# Fitting a nanobody to a DUF2087 protein

A tryptophan sits in a loop between helices, with two glycines before it and a proline after. It is the landmark of our site on the target, a DUF2087 domain-containing protein from a Bacteroidota bacterium. All structures and binding outcomes here are computed, not measured.

Target sequence: MTWEALLEKIEKRFGTSPSEEALLFLIGLNELGGWPAGEERQVKADLIRLGTAVLLCRAGYLERTGTDAEGWPVYERRAPLPPWPAAQQRRFLREAILSYFAEIGEL

Starting nanobody: QVQLQESGGGLVQPGGSLRLSCAASGSDVSRYIIGWYRQAPGKQREPVAISILGGKTLYAEPVKGRFTISRDNAQNKVYLQMNSLKPEDTAVYYCWLDSLSNLGSSWGQGTQVTVSS

Computed backbone of the complex, before any changes:
């Protein structure tokens, strides 16, 4: 599935095309499985970070090592992140997002 | 700009039920992550329930099994069915939504729920 095809499916279903940040937020929500306590802006930021960590873990850069007292996954670095230029980082992120949604069959 | 209006709050005895309603105008609720927060006196606003992609629902731990969120896209409304109410559920309940395009939030004005004997 291409990036454009993913965005088209989401737009047809929800009437809007999400930002990459919104997709990371959705990945974090899906993986956490609950709506966490906290101030709304902080909760959104934490979920975006979780979504990013999930993708980095799937790509082999992080390893999930446990769960903290508040129910959040704990990750540790497994491999160094490549020093990619910004354009390559965006391509990596888009491909990781595509792979995630294709695997879970959400769309 | 989406506007949200809650209704259905009131006074109820412990163990009772209430159904909150949130009417949206200005855009279709199907385009949003939408749900409910609550704020008890002297406390911070806390999440209760949300409805996300494909009708998946997520709940705060204290309300799991007792509260149910649902959507009515045809009427452009979201509901919170609250069963087995406890005094600690006493709060102002806010309808809330967040855009998928920019993660911008909108809030209703709130409806009071009081659970007391």
């Amino acid at each position: 599935m291409t990036w454009e095809a993913l965005l088209e499916k989401i737009e047809k279903r929800f009437g809007t095309s999400p930002s990459e940040e919104a997709l990371l937020f959705l990945i974090g929500l899906n993986e956490l499985g609950g709506w966490p306590a906290g101030e709304e802006r902080q909760v959104k930021a934490d979920l975006i970070r979780l979504g990013t960590a999930v993708l980095l873990c799937r790509a082999g850069y992080l390893e999930r090592t446990g769960t903290d007292a508040e129910g959040w996954p704990v990750y540790e670095r497994r491999a160094p992140l490549p020093p990619w230029p910004a354009a390559q980082q965006r391509r990596f992120l888009r491909e990781a997002i595509l792979s995630y949604f294709a695997e879970i069959g959400e769309l | 700009q989406v506007q949200l209006q809650e209704s259905g709050g009131g006074l109820v005895q412990p163990g009772g039920s209430l159904r909150l309603s949130c009417a949206a105008s200005g855009s279709d609720v199907s385009r949003y992550i939408i749900g409910w927060y609550r704020q008890a006196p002297g406390k911070q606003r806390e999440p209760v329930a949300i409805s996300i992609l494909g009708g998946k629902t997520l709940y705060a731990e204290p309300v799991k099994g007792r509260f149910t969120i649902s959507r009515d896209n045809a009427q452009n409304k979201v509901y919170l069915q609250m069963n087995s109410l406890k005094p600690e559920d006493t709060a102002v309940y806010y309808c809330w939504l967040d855009s998928l395009s920019n993660l911008g939030s909108s809030w209703g004005q709130g409806t009071q729920v009081t659970v007391s004997s």

Numbering runs sequentially along each chain, without an antibody scheme. Target residues are always marked as such; the rest belong to the nanobody, whose binding loops are CDR1, CDR2 and CDR3. Each mutant is built on and compared with the working design, the best so far.

## Across the binding loops

The starting nanobody has no reliable placement on the target, so its contacts are unknown. Give me a call on Ser30→Thr + Arg31→Phe + Leu100→Lys, in CDR1 and CDR3: keep, cut, or indifferent?

Result: Cut; predicted binding worsens. The mutant's placement is also uncertain, leaving no contacts to explain why.

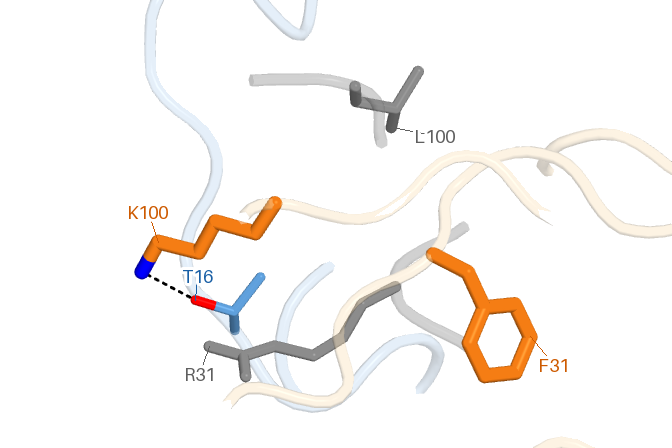
Leu100→Lys and Arg31→Phe near target Thr16, with the old binder overlaid on the new pose, old side chains gray, new ones orange and target residues blue. Throughout, dashed lines are the polar contacts of just the one model drawn; the discussion ignores those that don't recur across predictions.

Ile33 in CDR1 and Gly54 in CDR2 likewise have no known partners. True or false: Ile33→Asp + Gly54→Asp would cost the nanobody some binding?

Result: True, predicted binding is lost. Without a trustworthy pose, neither aspartate can be singled out.

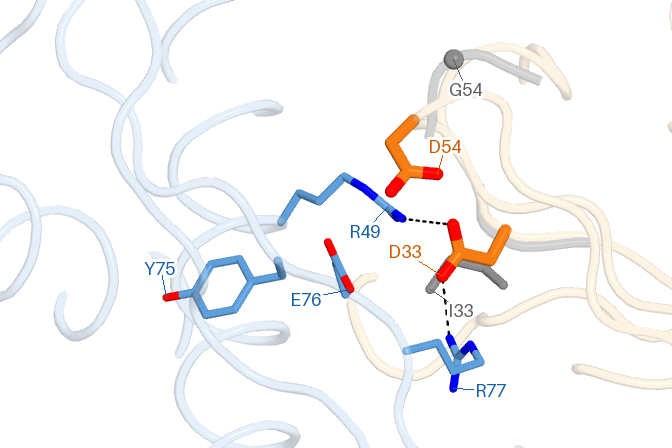
Ile33→Asp and Gly54→Asp, overlaid in the new pose, with target Arg49, Tyr75, Glu76 and Arg77.

Still without contacts to guide you, is Ile33→Thr + Ser101→Gln, in CDR1 and CDR3, an upgrade?

Result: No, a predicted downgrade. The complex remains too uncertain to interpret, and the starting sequence stays.

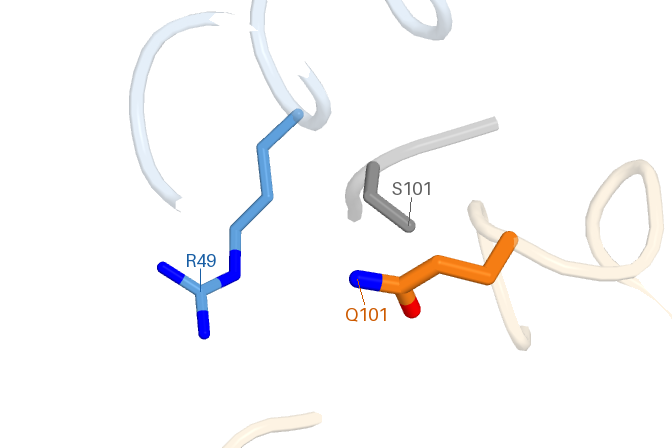
Ser101→Gln, overlaid in the new pose, with target Arg49.

Ser30→Trp + Asp98→Phe + Ser101→Asp changes one CDR1 and two CDR3 residues, none with established contacts. Keep, cut, or indifferent?

Result: Keep; predicted binding improves greatly, and all three mutations enter the working design. A credible pose appears. Trp30 lies against target Arg13, Phe14 and Gly15, with a backbone hydrogen bond to that arginine. Phe98 meets target Phe25, Trp35 and Lys44, and Asp101 hydrogen-bonds to target Thr16. Exchanging a charge for a nonpolar ring beside aromatic residues plausibly helps, but the credit belongs to the set.

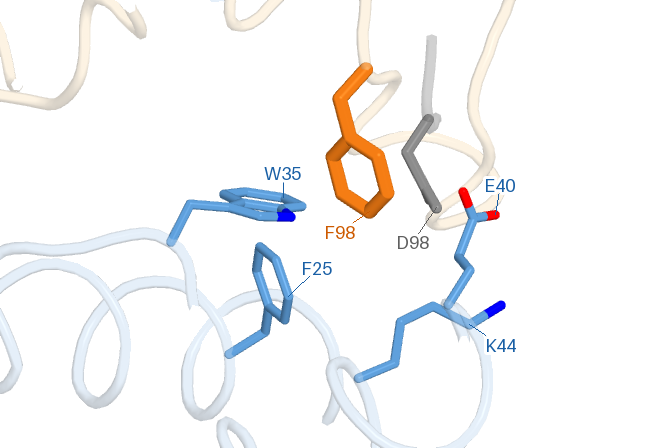
Asp98→Phe with target Phe25, Trp35, Glu40 and Lys44.

## Around the target's tryptophan loop and tail

Ile50 in CDR2 rests against target Trp35. True or false: Ile50→Val would cost some binding?

Result: True, modelled binding weakens. Val50 still touches target Trp35, and Ile33 and Pro47 join it there. However, Leu53 leaves target Asn30 and Phe98 leaves target Lys44. Removing one carbon may let the interface settle into a poorer fit.

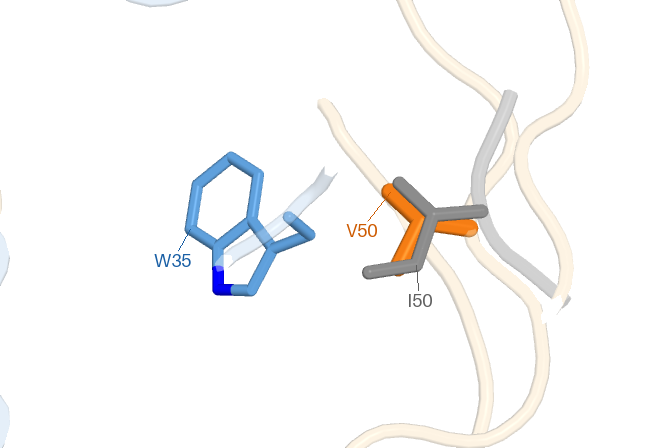
Ile50→Val beside target Trp35.

Ile33 only grazes target Phe14, Phe25 and Leu29, while Phe98 presses against target Phe25, Trp35 and Lys44. Is Ile33→Val + Phe98→Val an upgrade?

Result: No, a computed downgrade. Val33 brushes target Leu26 and Leu29, and Val98 retains only a faint contact with target Lys44. Backbone hydrogen bonds from Trp30 and Ser105 also go. Valine may be too short to reach the aromatic pair from position 98, though either mutation could contribute.

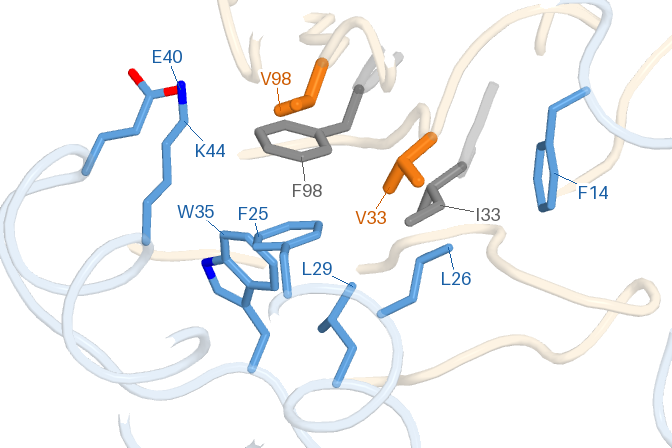
Phe98→Val and Ile33→Val with target Phe14, Phe25, Leu29, Trp35 and Lys44.

Gly54 in CDR2 shares a backbone-to-backbone hydrogen bond with the target's terminal Leu107. Your call on Gly54→Glu: keep, cut, or indifferent?

Result: Cut; predicted binding worsens. The bond disappears, and Glu54 merely skims target Glu106 and Leu107. Glycine's small size and flexibility may suit this turn, and an acidic tail is an unlikely partner for another acid.

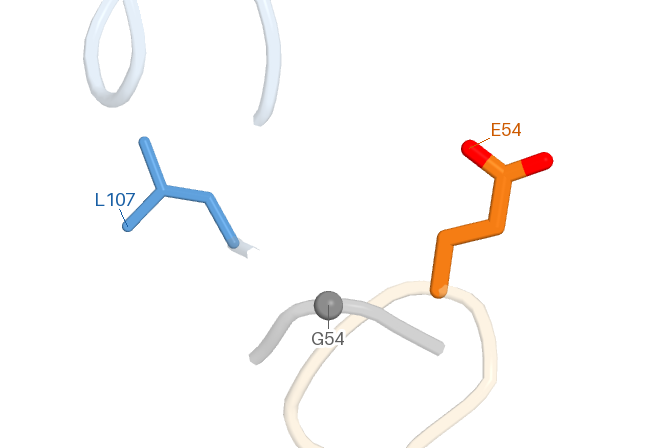
Gly54→Glu, overlaid in the new pose, with target Leu107.

Leu58 in CDR2 sits against target Gly33. True or false: Leu58→His would cost some binding?

Result: False; it gains predicted binding and joins the working design. His58 preserves the contact and adds a hydrogen bond to the backbone of target Gly33, although Leu103 parts from target Glu21. Glycine leaves its backbone accessible, which probably suits a ring that can both pack and hydrogen-bond.

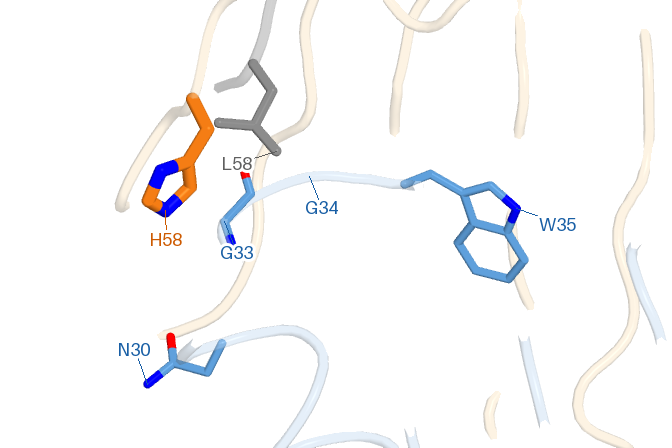
Leu58→His with target Asn30, Gly33, Gly34 and Trp35.

Phe98 still contacts target Phe25, Trp35 and Lys44. Is Phe98→Glu an upgrade?

Result: No, a predicted downgrade. Glu98 reaches both aromatic residues but brings its negative charge close to target Glu40. Repulsion and the cost of burying a carboxylate are likely reasons.

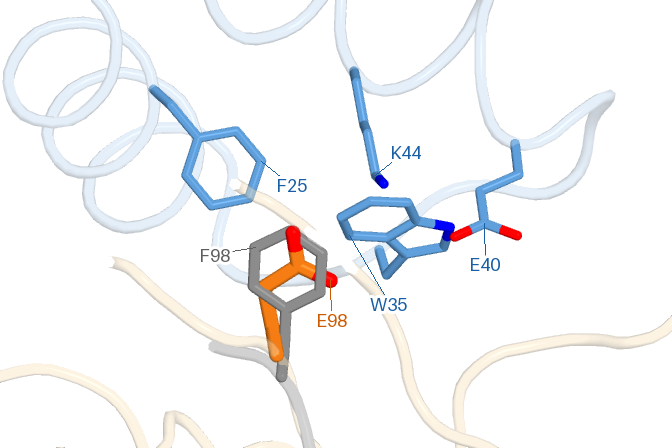
Phe98→Glu among target Phe25, Trp35, Glu40 and Lys44.

## The helical face beneath CDR2

Ile33 now leans on target Leu29, and Leu53 nestles among target Phe14, Leu26, Asn30 and Leu107. Give me a call on Ile33→Arg + Leu53→Ala: keep, cut, or indifferent?

Result: Cut; predicted binding worsens sharply, and the nanobody can no longer be placed reliably. Adding a bulky charge while removing nonpolar packing probably suits this greasy surface poorly, but the two effects cannot be separated.

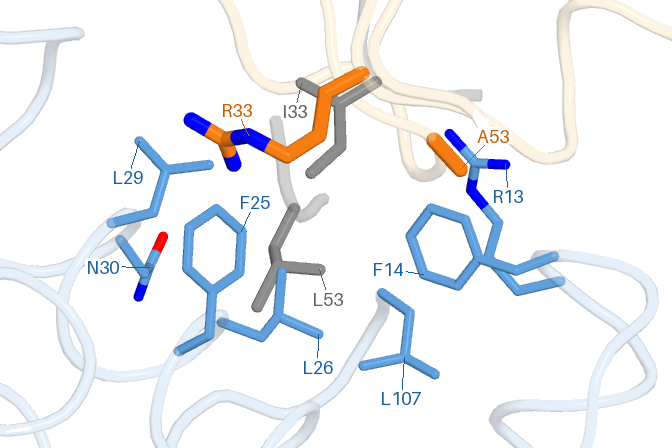
Leu53→Ala and Ile33→Arg, overlaid on the earlier pose, with target Phe14, Leu26, Leu29, Asn30 and Leu107.

Next door, Ile52 contacts target Leu29 and Asn30. True or false: Ile52→Tyr would cost some binding?

Result: True, much of the predicted binding is lost. No dependable pose remains, so it is only an inference that tyrosine is too bulky to fit against this helix.

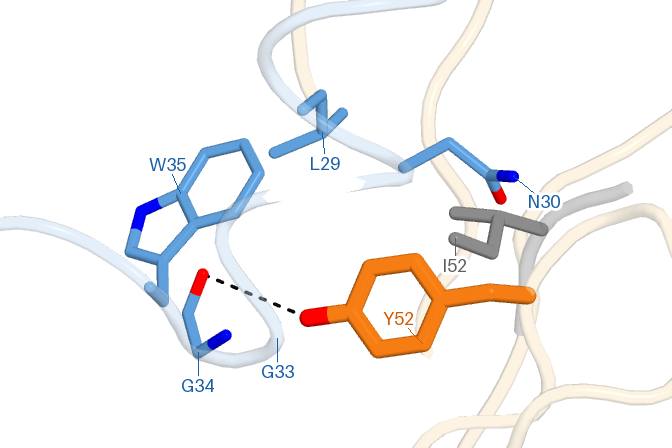
Ile52→Tyr with target Leu29, Asn30, Gly33 and Trp35.

Return to Leu53, seated among target Phe14, Leu26, Asn30 and Leu107. Is Leu53→Glu an upgrade?

Result: No, a large predicted downgrade. Glu53 makes a backbone hydrogen bond to target Arg13 but gives up the leucine's packing. Ile33 loses target Leu29, and the backbone bonds of Trp30 and Gly54 vanish. This lone mutation suggests that the mostly nonpolar patch needs a hydrophobic partner.

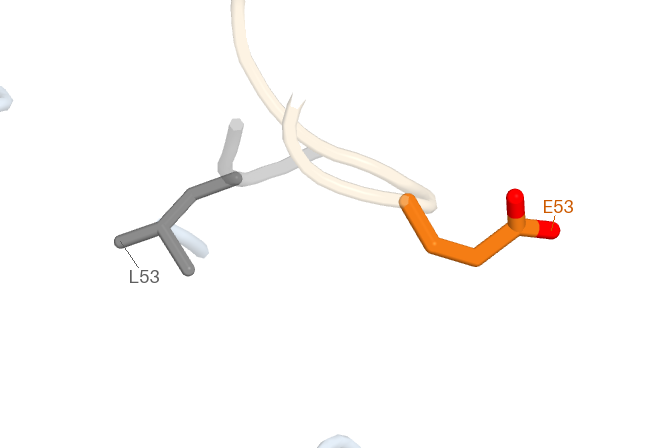
Leu53→Glu, overlaid in the new pose, with no target residue close enough to draw.

## The aromatic patches and their rim

Arg31 touches target Phe14 and hydrogen-bonds to the backbone of target Gly15. Gly54 bonds to target Leu107, and Leu100 lies against target Phe14 and Leu26. What about Arg31→Phe + Gly54→Ala + Leu100→Ile: keep, cut, or indifferent?

Result: Cut; modelled binding falls steeply, and the pose becomes uncertain. Phenylalanine lacks arginine's hydrogen-bonding groups, alanine restricts the backbone, and isoleucine branches earlier than leucine. Any of these could matter.

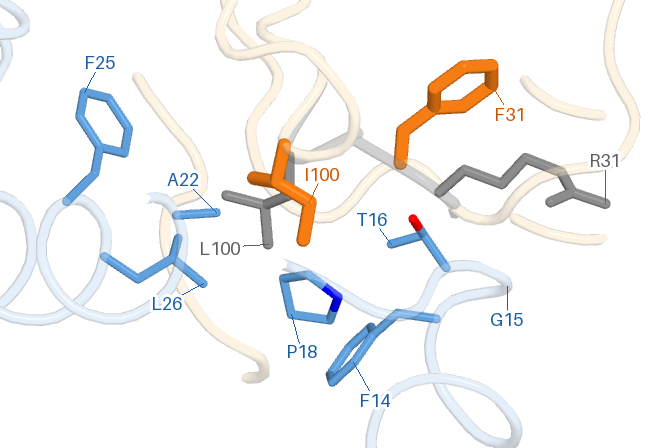
Leu100→Ile and Arg31→Phe with target Phe14, Gly15, Phe25 and Leu26.

Ile34 in CDR1 has no consistent target contact, while Phe98 meets target Phe25, Trp35 and Lys44. True or false: Ile34→Val + Phe98→Ile would cost some binding?

Result: False; predicted binding rises greatly, and both mutations are carried forward. Ile98 holds target Phe25 and Trp35 but not the lysine, and Val34 still has no regular partner. Ile33 gains target Phe14, Pro47 gains target Ala37 and Ile52 gains target Gly33. Gly54 loses its backbone bond, which therefore looks dispensable.

Isoleucine may offer reach that valine lacks at position 98 while letting its neighbors settle closer than phenylalanine does. Val34 could also adjust CDR1 from within, so neither mutation earns sole credit.

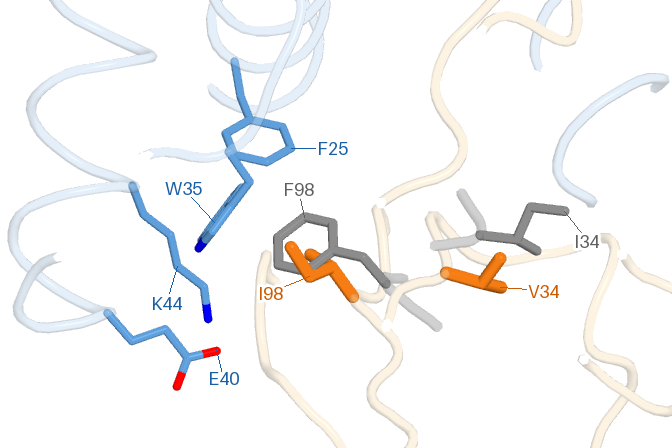
Phe98→Ile and Ile34→Val with target Phe25, Trp35, Glu40 and Lys44.

Leu53 still covers target Phe14, Leu26, Asn30 and Leu107, and nearby Lys56 just brushes that asparagine. Ser105 in CDR3 hydrogen-bonds to target Glu40 and Lys44. Is Leu53→Asp + Lys56→Arg + Ser105→Gly an upgrade?

Result: No, a severe computed downgrade. Arg56 bonds to the backbones of target Ile104 and Glu106, Asp53 touches target Arg13 and Leu107, and Gly105 makes only a backbone bond to target Glu40. Arg31 loses its contacts, and Tyr37 its bond to target Trp35. An acid at position 53 is again suspect, though not isolated here.

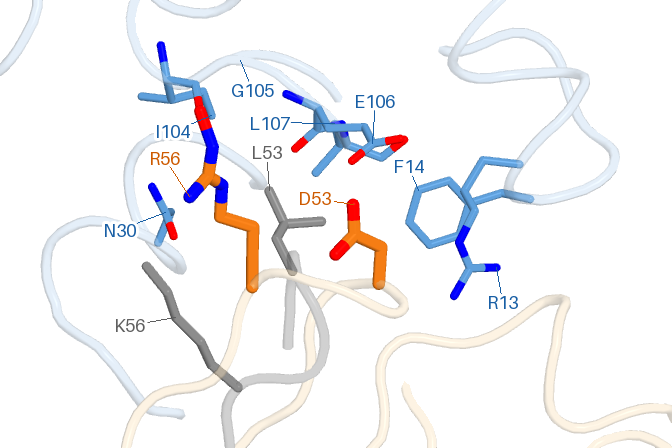
Leu53→Asp and Lys56→Arg with target Arg13, Phe14, Asn30, Ile104, Glu106 and Leu107.

## Where CDR1 meets the target

Trp30 spreads over target Arg13, Phe14 and Gly15, its backbone bonded to the arginine. Your call on Trp30→Glu: keep, cut, or indifferent?

Result: Cut; predicted binding worsens greatly. Glu30 finds no lasting contact, even with the positive target Arg13. Arg31 and Asp101 lose their hydrogen bonds, and Ile33 leaves target Phe14. The broad indole ring seems to steady this whole edge.

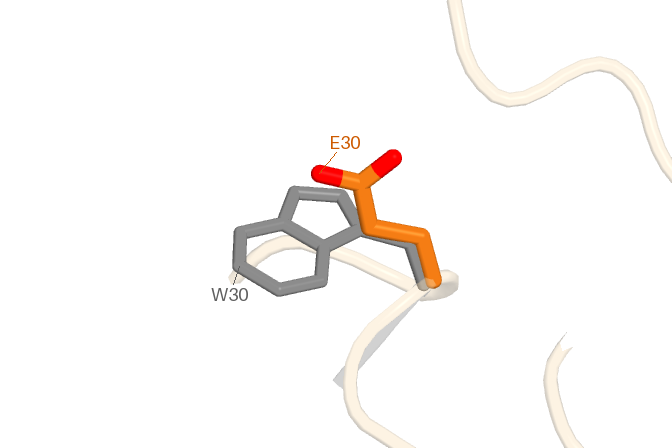
Trp30→Glu, overlaid in the new pose, with no target residue close enough to draw.

Tyr32 makes no persistent contact with the target. True or false: Tyr32→Leu would cost some binding?

Result: True, and the predicted loss is large. Leu32 reaches target Phe14, but the pose shifts. Despite new contacts from Ile33 and His58, Trp30 comes away from target Arg13 and Gly15. Tyrosine may support the loop shape that positions Trp30.

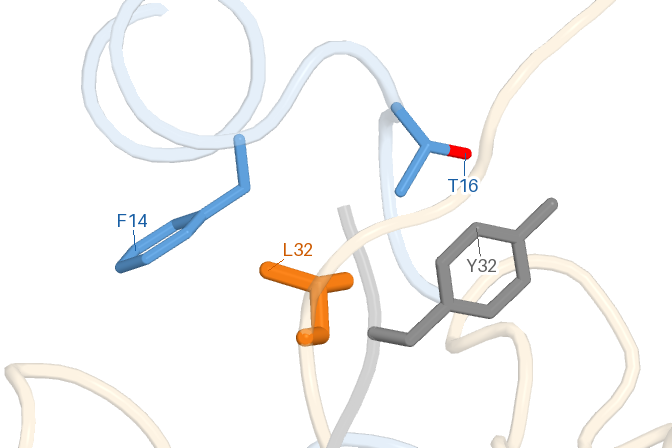
Tyr32→Leu with target Phe14 and Thr16.

## What this target wants

The best design carries Ser30→Trp + Ile34→Val + Leu58→His + Asp98→Ile + Ser101→Asp. Its interface is confidently modelled, and its predicted binding is far better than the starting nanobody's.

Final sequence: QVQLQESGGGLVQPGGSLRLSCAASGSDVWRYIVGWYRQAPGKQREPVAISILGGKTHYAEPVKGRFTISRDNAQNKVYLQMNSLKPEDTAVYYCWLISLDNLGSSWGQGTQVTVSS

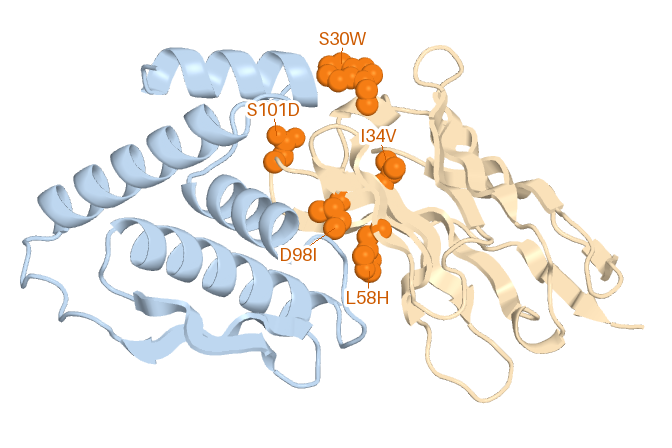
The whole final complex, with the target pale blue, the binder pale orange and side chains that differ from the start as orange spheres.

The predictions favor a closely fitted hydrophobic center. Ile33, Ile52, Leu53 and Leu100 cover the surface formed by target Phe14, Leu26 and Leu29. Ile98, favored together with Val34, bridges target Phe25 and Trp35. Tyr37, Pro47, Ile50 and Trp96 also surround that tryptophan, while Leu103 meets target Ala22, Phe25 and Ile48.

At the rim, they favor a broad aromatic at position 30 and histidine at 58 beside the target's glycine pair, although the histidine's hydrogen bond is absent from the final model. Polar side chains complete the edge: Arg31 and Asp101 bond to target Gly15 and Thr16 respectively, and Ser105 to target Glu40 and Lys44.

The predictions argue against acids at positions 30, 53, 54 and 98, against shortening Ile50, and against a bulky ring at 52. They also favor retaining Tyr32, which appears to matter even without a regular contact of its own.